# Mutating an antibody Fv against a halobacterial dCTP deaminase

The target was dCTP deaminase from Halobacteria, an enzyme of nucleotide metabolism. The sequence used may represent one domain of the protein.

Target sequence: MDLTAFVDDLVYEPTQTESRGLDLTVDSILRVTESGRVDFGGGELDKAETEPVETEKRDPDDDYGWWELSAGVYLIEYNETLSVPEGMTLVLQTRDAVRTRGAFHPTLHLGTGESLDPVPLTVGAGGIKIKENARLSTVLAD

The binder was an antibody Fv, made of paired heavy-chain and light-chain variable domains.

Starting sequences: VH: QVQLVQSGAEVKKPGASVKVSCKAFGYTFTSFNIHWVRQAPGQGLEWVGWINRYNGNTNYAQKFQGRVTMTRDTSISTAYMELSRLRSDDTAVYYCARANKTTQILRIWGQGTMVTVSS VL: DIQMTQSPSSVSASVGDRVTIACRASESLSMFLNWYQQRPGKAPQLLIYAVDVLRSGVPSRFSGSGSGTDFTLTINSLQPEDFATYYCQQSKKDPFTFGGGTKLEIK

Backbone model:
Amino acid sequence: MDLTAFVDDLVYEPTQTESRGLDLTVDSILRVTESGRVDFGGGELDKAETEPVETEKRDPDDDYGWWELSAGVYLIEYNETLSVPEGMTLVLQTRDAVRTRGAFHPTLHLGTGESLDPVPLTVGAGGIKIKENARLSTVLAD
Amino acid sequence: QVQLVQSGAEVKKPGASVKVSCKAFGYTFTSFNIHWVRQAPGQGLEWVGWINRYNGNTNYAQKFQGRVTMTRDTSISTAYMELSRLRSDDTAVYYCARANKTTQILRIWGQGTMVTVSS
Amino acid sequence: DIQMTQSPSSVSASVGDRVTIACRASESLSMFLNWYQQRPGKAPQLLIYAVDVLRSGVPSRFSGSGSGTDFTLTINSLQPEDFATYYCQQSKKDPFTFGGGTKLEIK
């Protein structure tokens, strides 16, 4: 199965396809700043407040900067767009390298017609540094 | 399914203004930057400017500074380019294009809008 | 502004030929160099991004190479549909300038 048929706007396909799936890259990160609200019936749902996290270049001549994240919950927006085909489920997992470096997100299943909403990333007590366009997640066919 | 559909051809006199529209389909309009590129008859591609997906900020090529205005209406997923004080050498096909967020690779192009400026 | 110089401005070639198109930037681009194909009467289409990565669906007879300020688009074994105009563009910083184009014509 060639997953590149279902994923648009790749940053650099050769690197993103080196693993057991197709790796997605980080465009932007939002910090969750105030609580949301959930209920049984849906009439009292409320989104959490968020704010953008700015990057910092370690050298002014670098092409990309870094997000330096403390412990907390963040929302991740990817560079790539998924187009899930009829009768298929795509699975999004935290990239293996990320899990051992201080952060993780839930495994998500995307069915036909579903788009990739911002993904919640939990950052542990030790924090994590994430470079712009870092490969954060891996897409697999189920 | 992902496409940009532009407004129809325009014929204008020197000194007038033109406003070209670019309507987005098949994706979340506010997730991508929009660039504008023009091509005079028989000539190459010329970058005009772009509009930022988050806040609507714009940057224009120097030669268009002061004459071009790029805007958008996110409620109808439409970007606009207005060029004022038209001259005969503004005769061109004007394209809108959707770019990747950080790499600005122009992956999706509109069909183009011919603007003819003649006296 | 980054100036993009493309050469040659036109080339006549036959089906099956190998063609090389050069693009030079006035400053280093890193990976921020892209190639577009424009068939007569049509909008441009992305062909190659990040110097050497083919867009999905682009035939393997197309290849990109280069680094720093000097880049090359190569077409091996030209096909009838390859007769078009080709543009390089830098995507490093605004204004995101194009090369002057190379028109590839049938001999």
């Amino acid at each position: 199965m060639d997953l590149t048929a279902f994923v648009d706007d790749l940053v650099y396909e050769p690197t993103q396809t080196e693993s057991r799936g197709l790796d997605l890259t980080v465009d932007s990160i939002l910090r969750v700043t105030e609580s949301g609200r959930v209920d049984f019936g849906g009439g009292e749902l409320d989104k959490a407040e968020t704010e953008p996290v700015e990057t910092e270049k370690r050298d002014p001549d670098d092409d990309y900067g870094w997000w330096e994240l403390s412990a907390g919950v963040y929302l991740i927006e990817y560079n790539e767009t998924l187009s899930v085909p009829e009768g298929m489920t795509l699975v999004l997992q935290t990239r293996d390298a990320v899990r051992t470096r201080g952060a993780f997100h839930p495994t998500l299943h995307l069915g036909t017609g579903e788009s990739l909403d911002p993904v919640p990333l939990t950052v542990g007590a030790g924090g994590i540094k994430i470079k712009e366009n870092a490969r954060l997640s891996t897409v697999l066919a189920d | 399914q992902v496409q940009l559909v532009q407004s129809g051809a325009e014929v204008k006199k020197p000194g007038a203004s033109v406003k070209v529209s670019c309507k987005a389909f098949g994706y979340t309009f506010t997730s991508f930057n929009i660039h504008w590129v023009r091509q005079a008859p028989g000539q190459g591609l010329e970058w005009v400017g772009w509009i930022n997906r988050y806040n609507g900020n714009t940057n224009y090529a120097q030669k268009f500074q002061g004459r071009v205005t790029m805007t958008r209406d996110t409620s109808i997923s439409t970007a606009y380019m207005e060029l004022s004080r038209l001259r005969s050498d503004d005769t061109a096909v004007y394209y809108c294009a959707r770019a990747n967020k950080t790499t600005q690779i122009l992956r999706i192009w509109g069909q183009g809008t011919m603007v003819t400026v003649s006296s | 502004d980054i100036q993009m110089t493309q050469s040659p401005s036109s080339v006549s070639a036959s089906v099956g030929d190998r063609v090389t198109i050069a693009c030079r930037a006035s400053e280093s681009l890193s990976m921020f160099l892209n190639w577009y194909q424009q068939r007569p009467g049509k909008a441009p289409q992305l062909l190659i991004y990040a110097v050497d990565v083919l867009r999905s669906g682009v035939p393997s007879r197309f290849s990109g190479s280069g680094s720093g300020t000097d880049f090359t688009l190569t077409i091996n074994s030209l096909q009838p549909e390859d007769f078009a105009t080709y543009y390089c563009q830098q995507s490093k910083k605004d204004p995101f300038t194009f090369g002057g184009g190379t028109k590839l014509e049938i001999k």

The site lay mostly on target loops. The heavy chain met Asp9, Leu10, Val11 and Asn133, along with the strand residues Asp27 and Tyr78. The light chain covered target Tyr12, Asp63, Tyr64 and the helical residue Pro14. Numbering runs sequentially along each chain and follows no antibody convention.

All structures were modeled, so every effect on binding is a prediction and not a measurement. Each design was compared with its parent, the best design up to that point.

## Design 1: heavy-chain Arg107Lys

Lysine replaced Arg107 in CDR-H3, which had lain against target Asp9, formed a salt bridge with it and hydrogen-bonded to the Leu10 backbone. Predicted binding was essentially unchanged, and the parent was kept. The lysine traded those contacts for a salt bridge with target Asp8, suggesting that this acidic loop could accommodate a positive charge in more than one way.

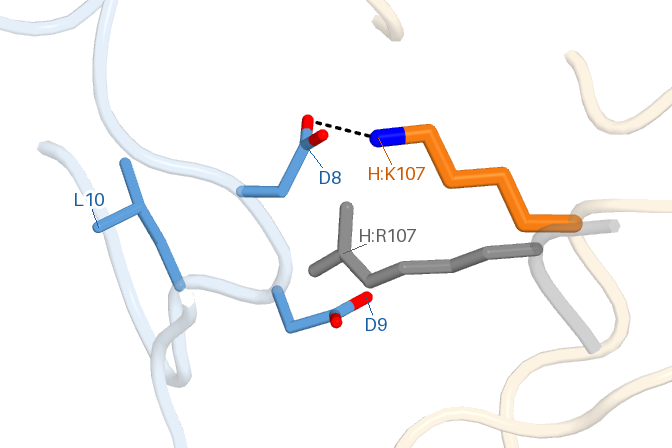
Heavy-chain Arg107Lys, with the old side chain in gray, the new one in orange, and target Asp8, Asp9 and Leu10 in blue. Only one of the repeated predictions is pictured each time, with dashes for its possible hydrogen bonds; a bond that most other predictions lack is treated as absent in the text.

## Design 2: light-chain Ala50Trp

Ala50 in CDR-L2, which rested against target Tyr12, became tryptophan. The design was predicted to bind far worse and was dropped. The tryptophan could not be placed reliably, but its large ring system probably did not fit where a methyl group had met the tyrosine.

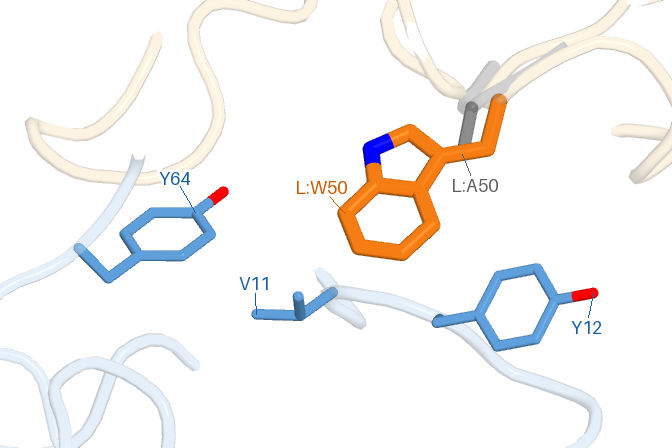
Light-chain Ala50Trp beside target Val11, Tyr12 and Tyr64.

## Design 3: light-chain Tyr49Phe

The framework residue Tyr49, which only grazed the target from Leu10 to Glu13, was changed to phenylalanine. This was expected to reduce affinity sharply, so tyrosine stayed. The modeled position of the new ring was uncertain. Since phenylalanine lacks only the hydroxyl, that group seemed more important than the faint contacts implied.

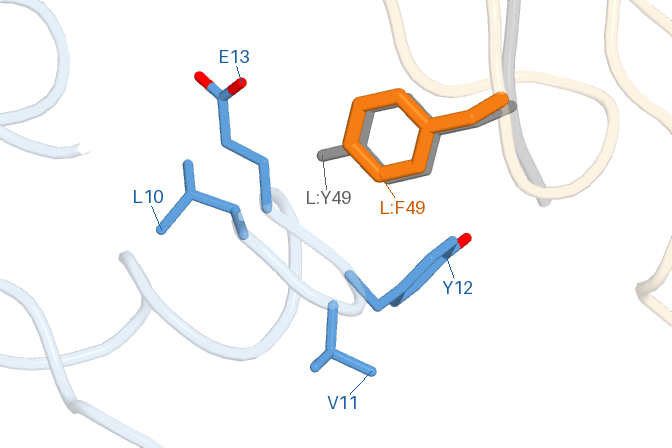
Light-chain Tyr49Phe with target Leu10, Val11, Tyr12 and Glu13.

## Design 4: heavy-chain Thr102His

Histidine was substituted for Thr102 in CDR-H3, a hydrogen-bond partner of target Asn133. Predicted binding was reduced, and the mutation was set aside. No dependable picture of the new contacts emerged, though a bulkier ring may have been unable to reproduce the bond made by the compact threonine.

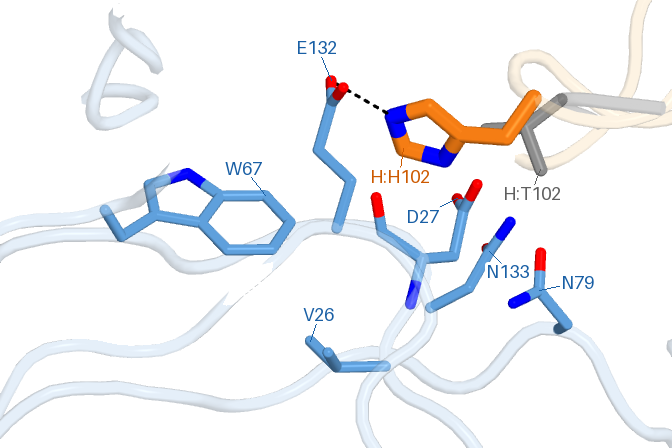
Heavy-chain Thr102His among target residues including Asp27, Asn79 and Asn133.

## Design 5: heavy-chain Phe32Tyr

This mutation added a hydroxyl to Phe32 in CDR-H1, whose ring leaned on target Asp9. It was predicted to be harmless but offered no clear gain, so the parent remained. The tyrosine hydrogen-bonded to target Asp9 and Thr81. Polar groups must give up bonds to water to pair with each other, which may have canceled the benefit.

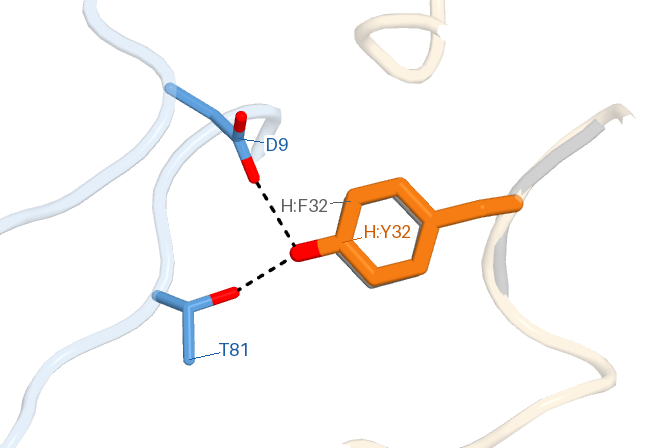
Heavy-chain Phe32Tyr next to target Asp9 and Thr81.

## Design 6: heavy-chain Arg107Asp

Aspartate reversed the charge of Arg107, the CDR-H3 residue that engaged target Asp9 and the Leu10 backbone. Predicted binding was greatly reduced, and arginine was retained. The aspartate's placement was unresolved, but repulsion from target Asp8 and Asp9 was a likely cause. Together with the tolerated lysine, this pointed to charge as the main requirement here.

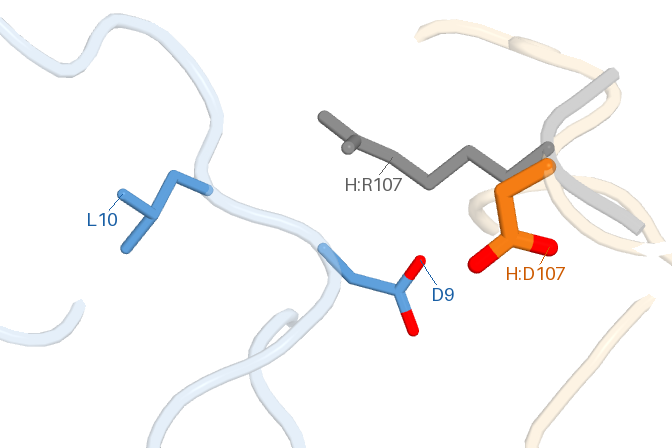
Heavy-chain Arg107Asp with target Asp9 and Leu10.

## Design 7: light-chain Val53Ala

Val53 in CDR-L2, in contact with target Tyr12 and Pro14, was trimmed to alanine. The design was predicted to bind far better and became the parent.

Alanine touched the same target residues, so its contacts alone did not explain the gain. A smaller side chain may have let this part of the light chain settle more comfortably. Consistent with that, light-chain Tyr49 hydrogen-bonded to the backbone of target Glu13 in the new parent.

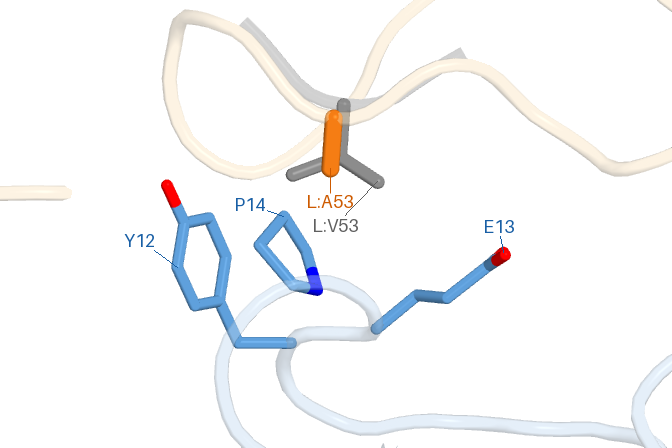
Light-chain Val53Ala beside target Tyr12, Glu13 and Pro14.

## Design 8: light-chain Tyr49Met

Methionine took the place of framework Tyr49, now bonded to the target Glu13 backbone. The mutation was predicted to be very harmful and was not kept. Its contacts could not be established, but methionine has neither the hydroxyl for that bond nor a rigid ring to position one, which plausibly accounted for the loss.

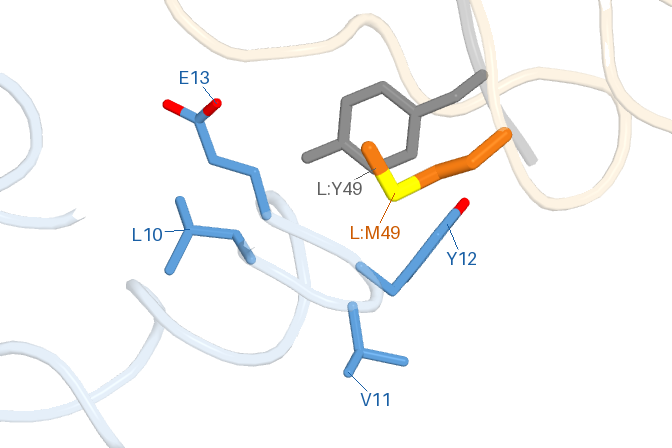
Light-chain Tyr49Met along target Leu10 through Glu13.

## Design 9: heavy-chain Phe32Asn

Phe32 in CDR-H1, which in this parent only brushed target Asp9 and Thr81, became asparagine. The design was predicted to bind worse and was discarded. Asparagine nevertheless hydrogen-bonded to Asp9, and heavy-chain Arg98 gained a salt bridge with target Asp8, so the contacts did not account for the result. Because tyrosine had been tolerated, an aromatic ring may have helped support the binder's own loops.

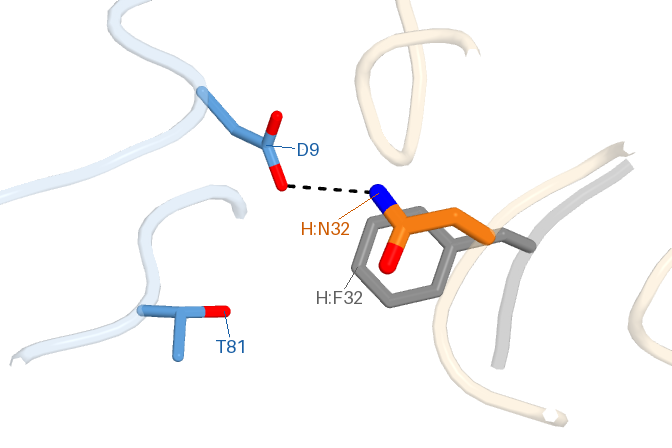
Heavy-chain Phe32Asn near target Asp9 and Thr81.

## Design 10: light-chain Arg55Gln

Glutamine replaced Arg55, a CDR-L2 residue with no persistent contact with the target. The mutation was expected to enhance affinity, and it joined light-chain Val53Ala in the parent. Glutamine made no lasting contact either. Any explanation was therefore indirect, perhaps a change in loop shape or local charge balance.

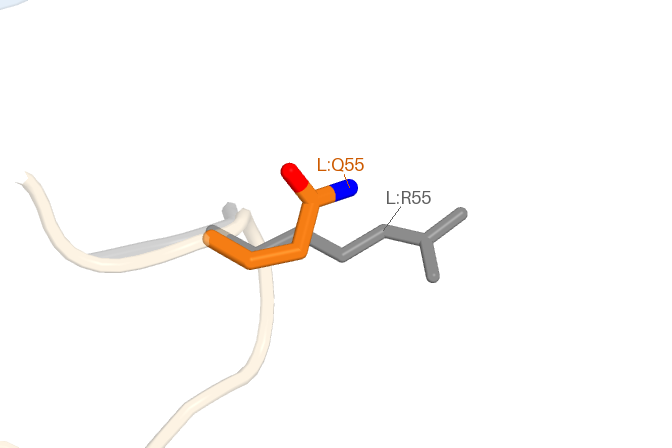
Light-chain Arg55Gln, with no target residue near enough to be drawn.

## Design 11: light-chain Tyr49His

Framework Tyr49, still hydrogen-bonded to the target Glu13 backbone, was exchanged for histidine. Predicted binding was severely reduced, and the parent stood. The model left the histidine's position in doubt. Although aromatic and able to hydrogen-bond, histidine is shorter than tyrosine and probably could not reach as far as the hydroxyl had.

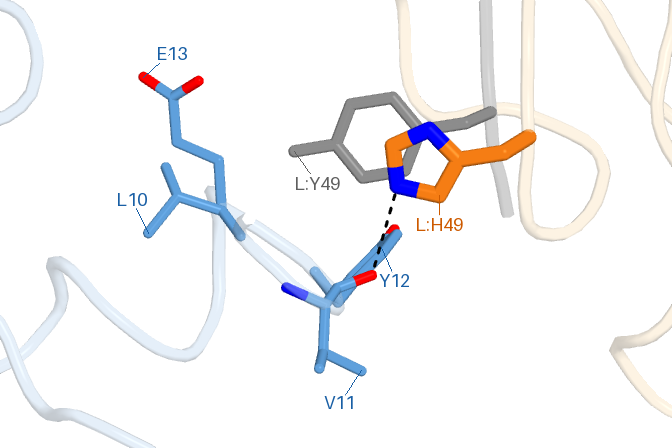
Light-chain Tyr49His beside target Leu10, Val11, Tyr12 and Glu13.

## Design 12: light-chain Tyr49Thr

Here threonine replaced the same tyrosine, the partner of the target Glu13 backbone. This design was predicted to bind much worse and was dropped. No trustworthy arrangement was obtained for it. Threonine carries its hydroxyl close to the main chain, so the result suggested that the group was useful only at the end of a long side chain.

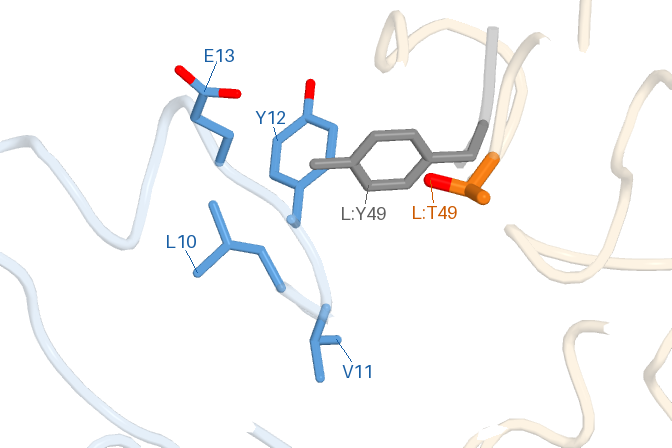
Light-chain Tyr49Thr with the target segment from Leu10 to Glu13.

## Design 13: heavy-chain Lys101His

Lys101 in CDR-H3 lay along target Asp27 and Asn79 and hydrogen-bonded to the Tyr78 backbone. Changing it to histidine was predicted to be harmful, so lysine stayed. Histidine made only glancing contact with Asp27, and neighboring heavy-chain Asn100 lost its hydrogen bond to the target Leu10 backbone. The shorter, mostly neutral side chain probably lacked the reach and charge that suited this spot.

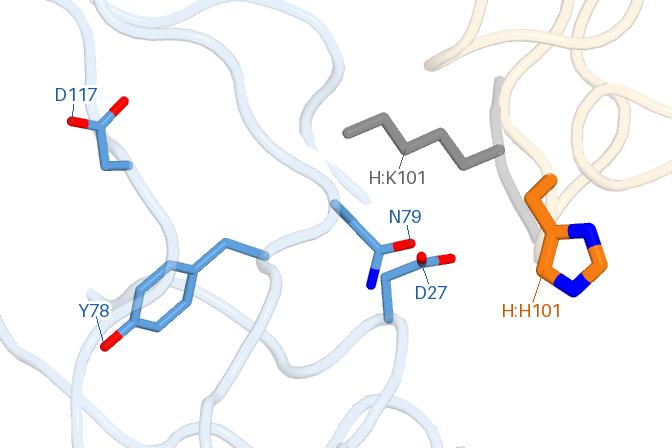
Heavy-chain Lys101His among target Asp27, Tyr78, Asn79 and Asp117.

## Design 14: heavy-chain Lys101Trp

Tryptophan was put in place of the same lysine, which contacted target Asp27, Tyr78 and Asn79. This was expected to reduce affinity greatly and was not carried forward. The ring merely skimmed target Asp27 and Glu132.

Elsewhere, heavy-chain Arg53 gained a hydrogen bond to target Ser28, and heavy-chain Tyr54 met target Pro52. Heavy-chain Asn100 switched its hydrogen bond from the backbone of target Leu10 to that of Asn79, while light-chain Ala53 lost touch with target Pro14. The bulky ring seemed to have shifted the binder into a poorer fit despite the new contacts.

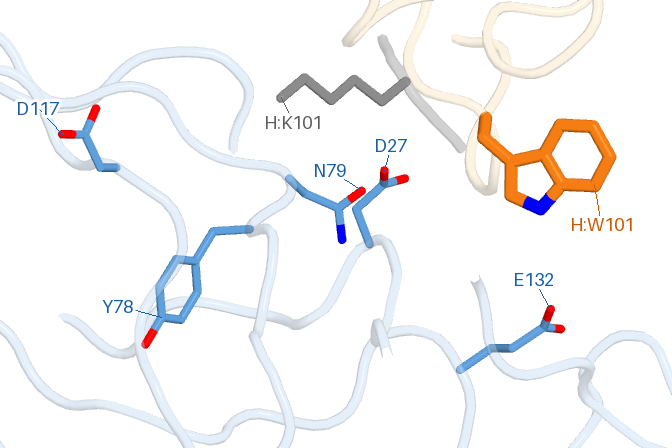
Heavy-chain Lys101Trp with target Asp27, Tyr78, Asn79, Asp117 and Glu132.

## Design 15: light-chain Lys92Arg

Lys92 in CDR-L3, which scarcely reached target Asp63, became arginine. Predicted binding was improved, and the mutation was kept. Arginine formed a salt bridge with Asp63. As the charge was the same, the gain probably came from its greater reach and its flat guanidinium group, which pairs well with a carboxylate.

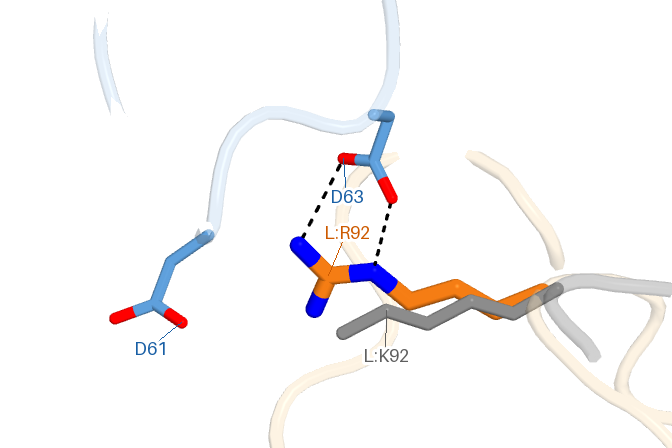
Light-chain Lys92Arg near target Asp61 and Asp63.

## Light-chain Val53Ala, Arg55Gln and Lys92Arg together

The best design combined these light-chain mutations with an unchanged heavy chain. It was predicted to bind far better than the starting Fv, and its interface was modeled with confidence.

Final sequences: VH: QVQLVQSGAEVKKPGASVKVSCKAFGYTFTSFNIHWVRQAPGQGLEWVGWINRYNGNTNYAQKFQGRVTMTRDTSISTAYMELSRLRSDDTAVYYCARANKTTQILRIWGQGTMVTVSS VL: DIQMTQSPSSVSASVGDRVTIACRASESLSMFLNWYQQRPGKAPQLLIYAVDALQSGVPSRFSGSGSGTDFTLTINSLQPEDFATYYCQQSRKDPFTFGGGTKLEIK

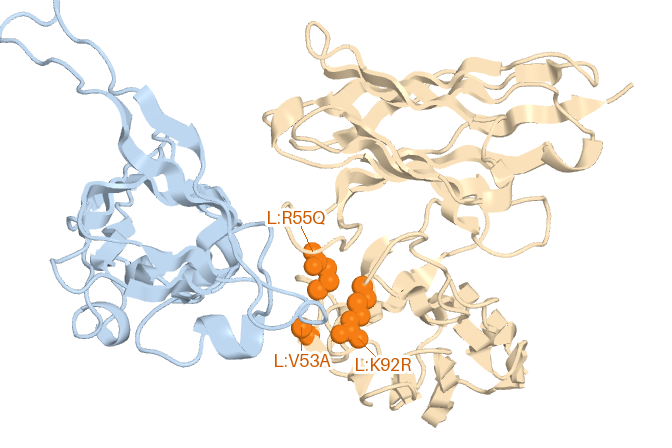
The whole final complex, with the target in pale blue, the binder in pale orange and the side chains that differ from the start as orange spheres.

## What this target wanted from a binder

The predictions favored long, positively charged side chains facing the target's aspartates: heavy-chain Arg98 and Arg107 at Asp9, heavy-chain Arg53 and Lys101 at Asp27, and light-chain Arg92 at Asp63. Lysine could stand in at heavy-chain position 107. The heavy chain also fared best with compact, polar Thr102 near target Asn79 and Asn133, and with an aromatic ring at position 32.

Around target Tyr12 and Pro14, the predictions favored small side chains, with alanine at light-chain positions 50 and 53. Light-chain Tyr49, bonded to the target Glu13 backbone, tolerated none of the replacements tried, and glutamine was preferred to arginine at light-chain position 55. Light-chain Met31 and Asp52 on target Tyr12, light-chain Phe32 on target Asp63 and Tyr64, and heavy-chain Asn100 on target Asp9 and Leu10 completed the interface. Like heavy-chain Arg53 and Arg98, these were never varied.

The predictions argued against bulk at light-chain position 50, loss of light-chain Tyr49, rings at heavy-chain positions 101 and 102, and negative charge at heavy-chain position 107. They also gave no reason to trade heavy-chain Phe32 for a hydrogen-bonding side chain, since new bonds there did not improve predicted binding.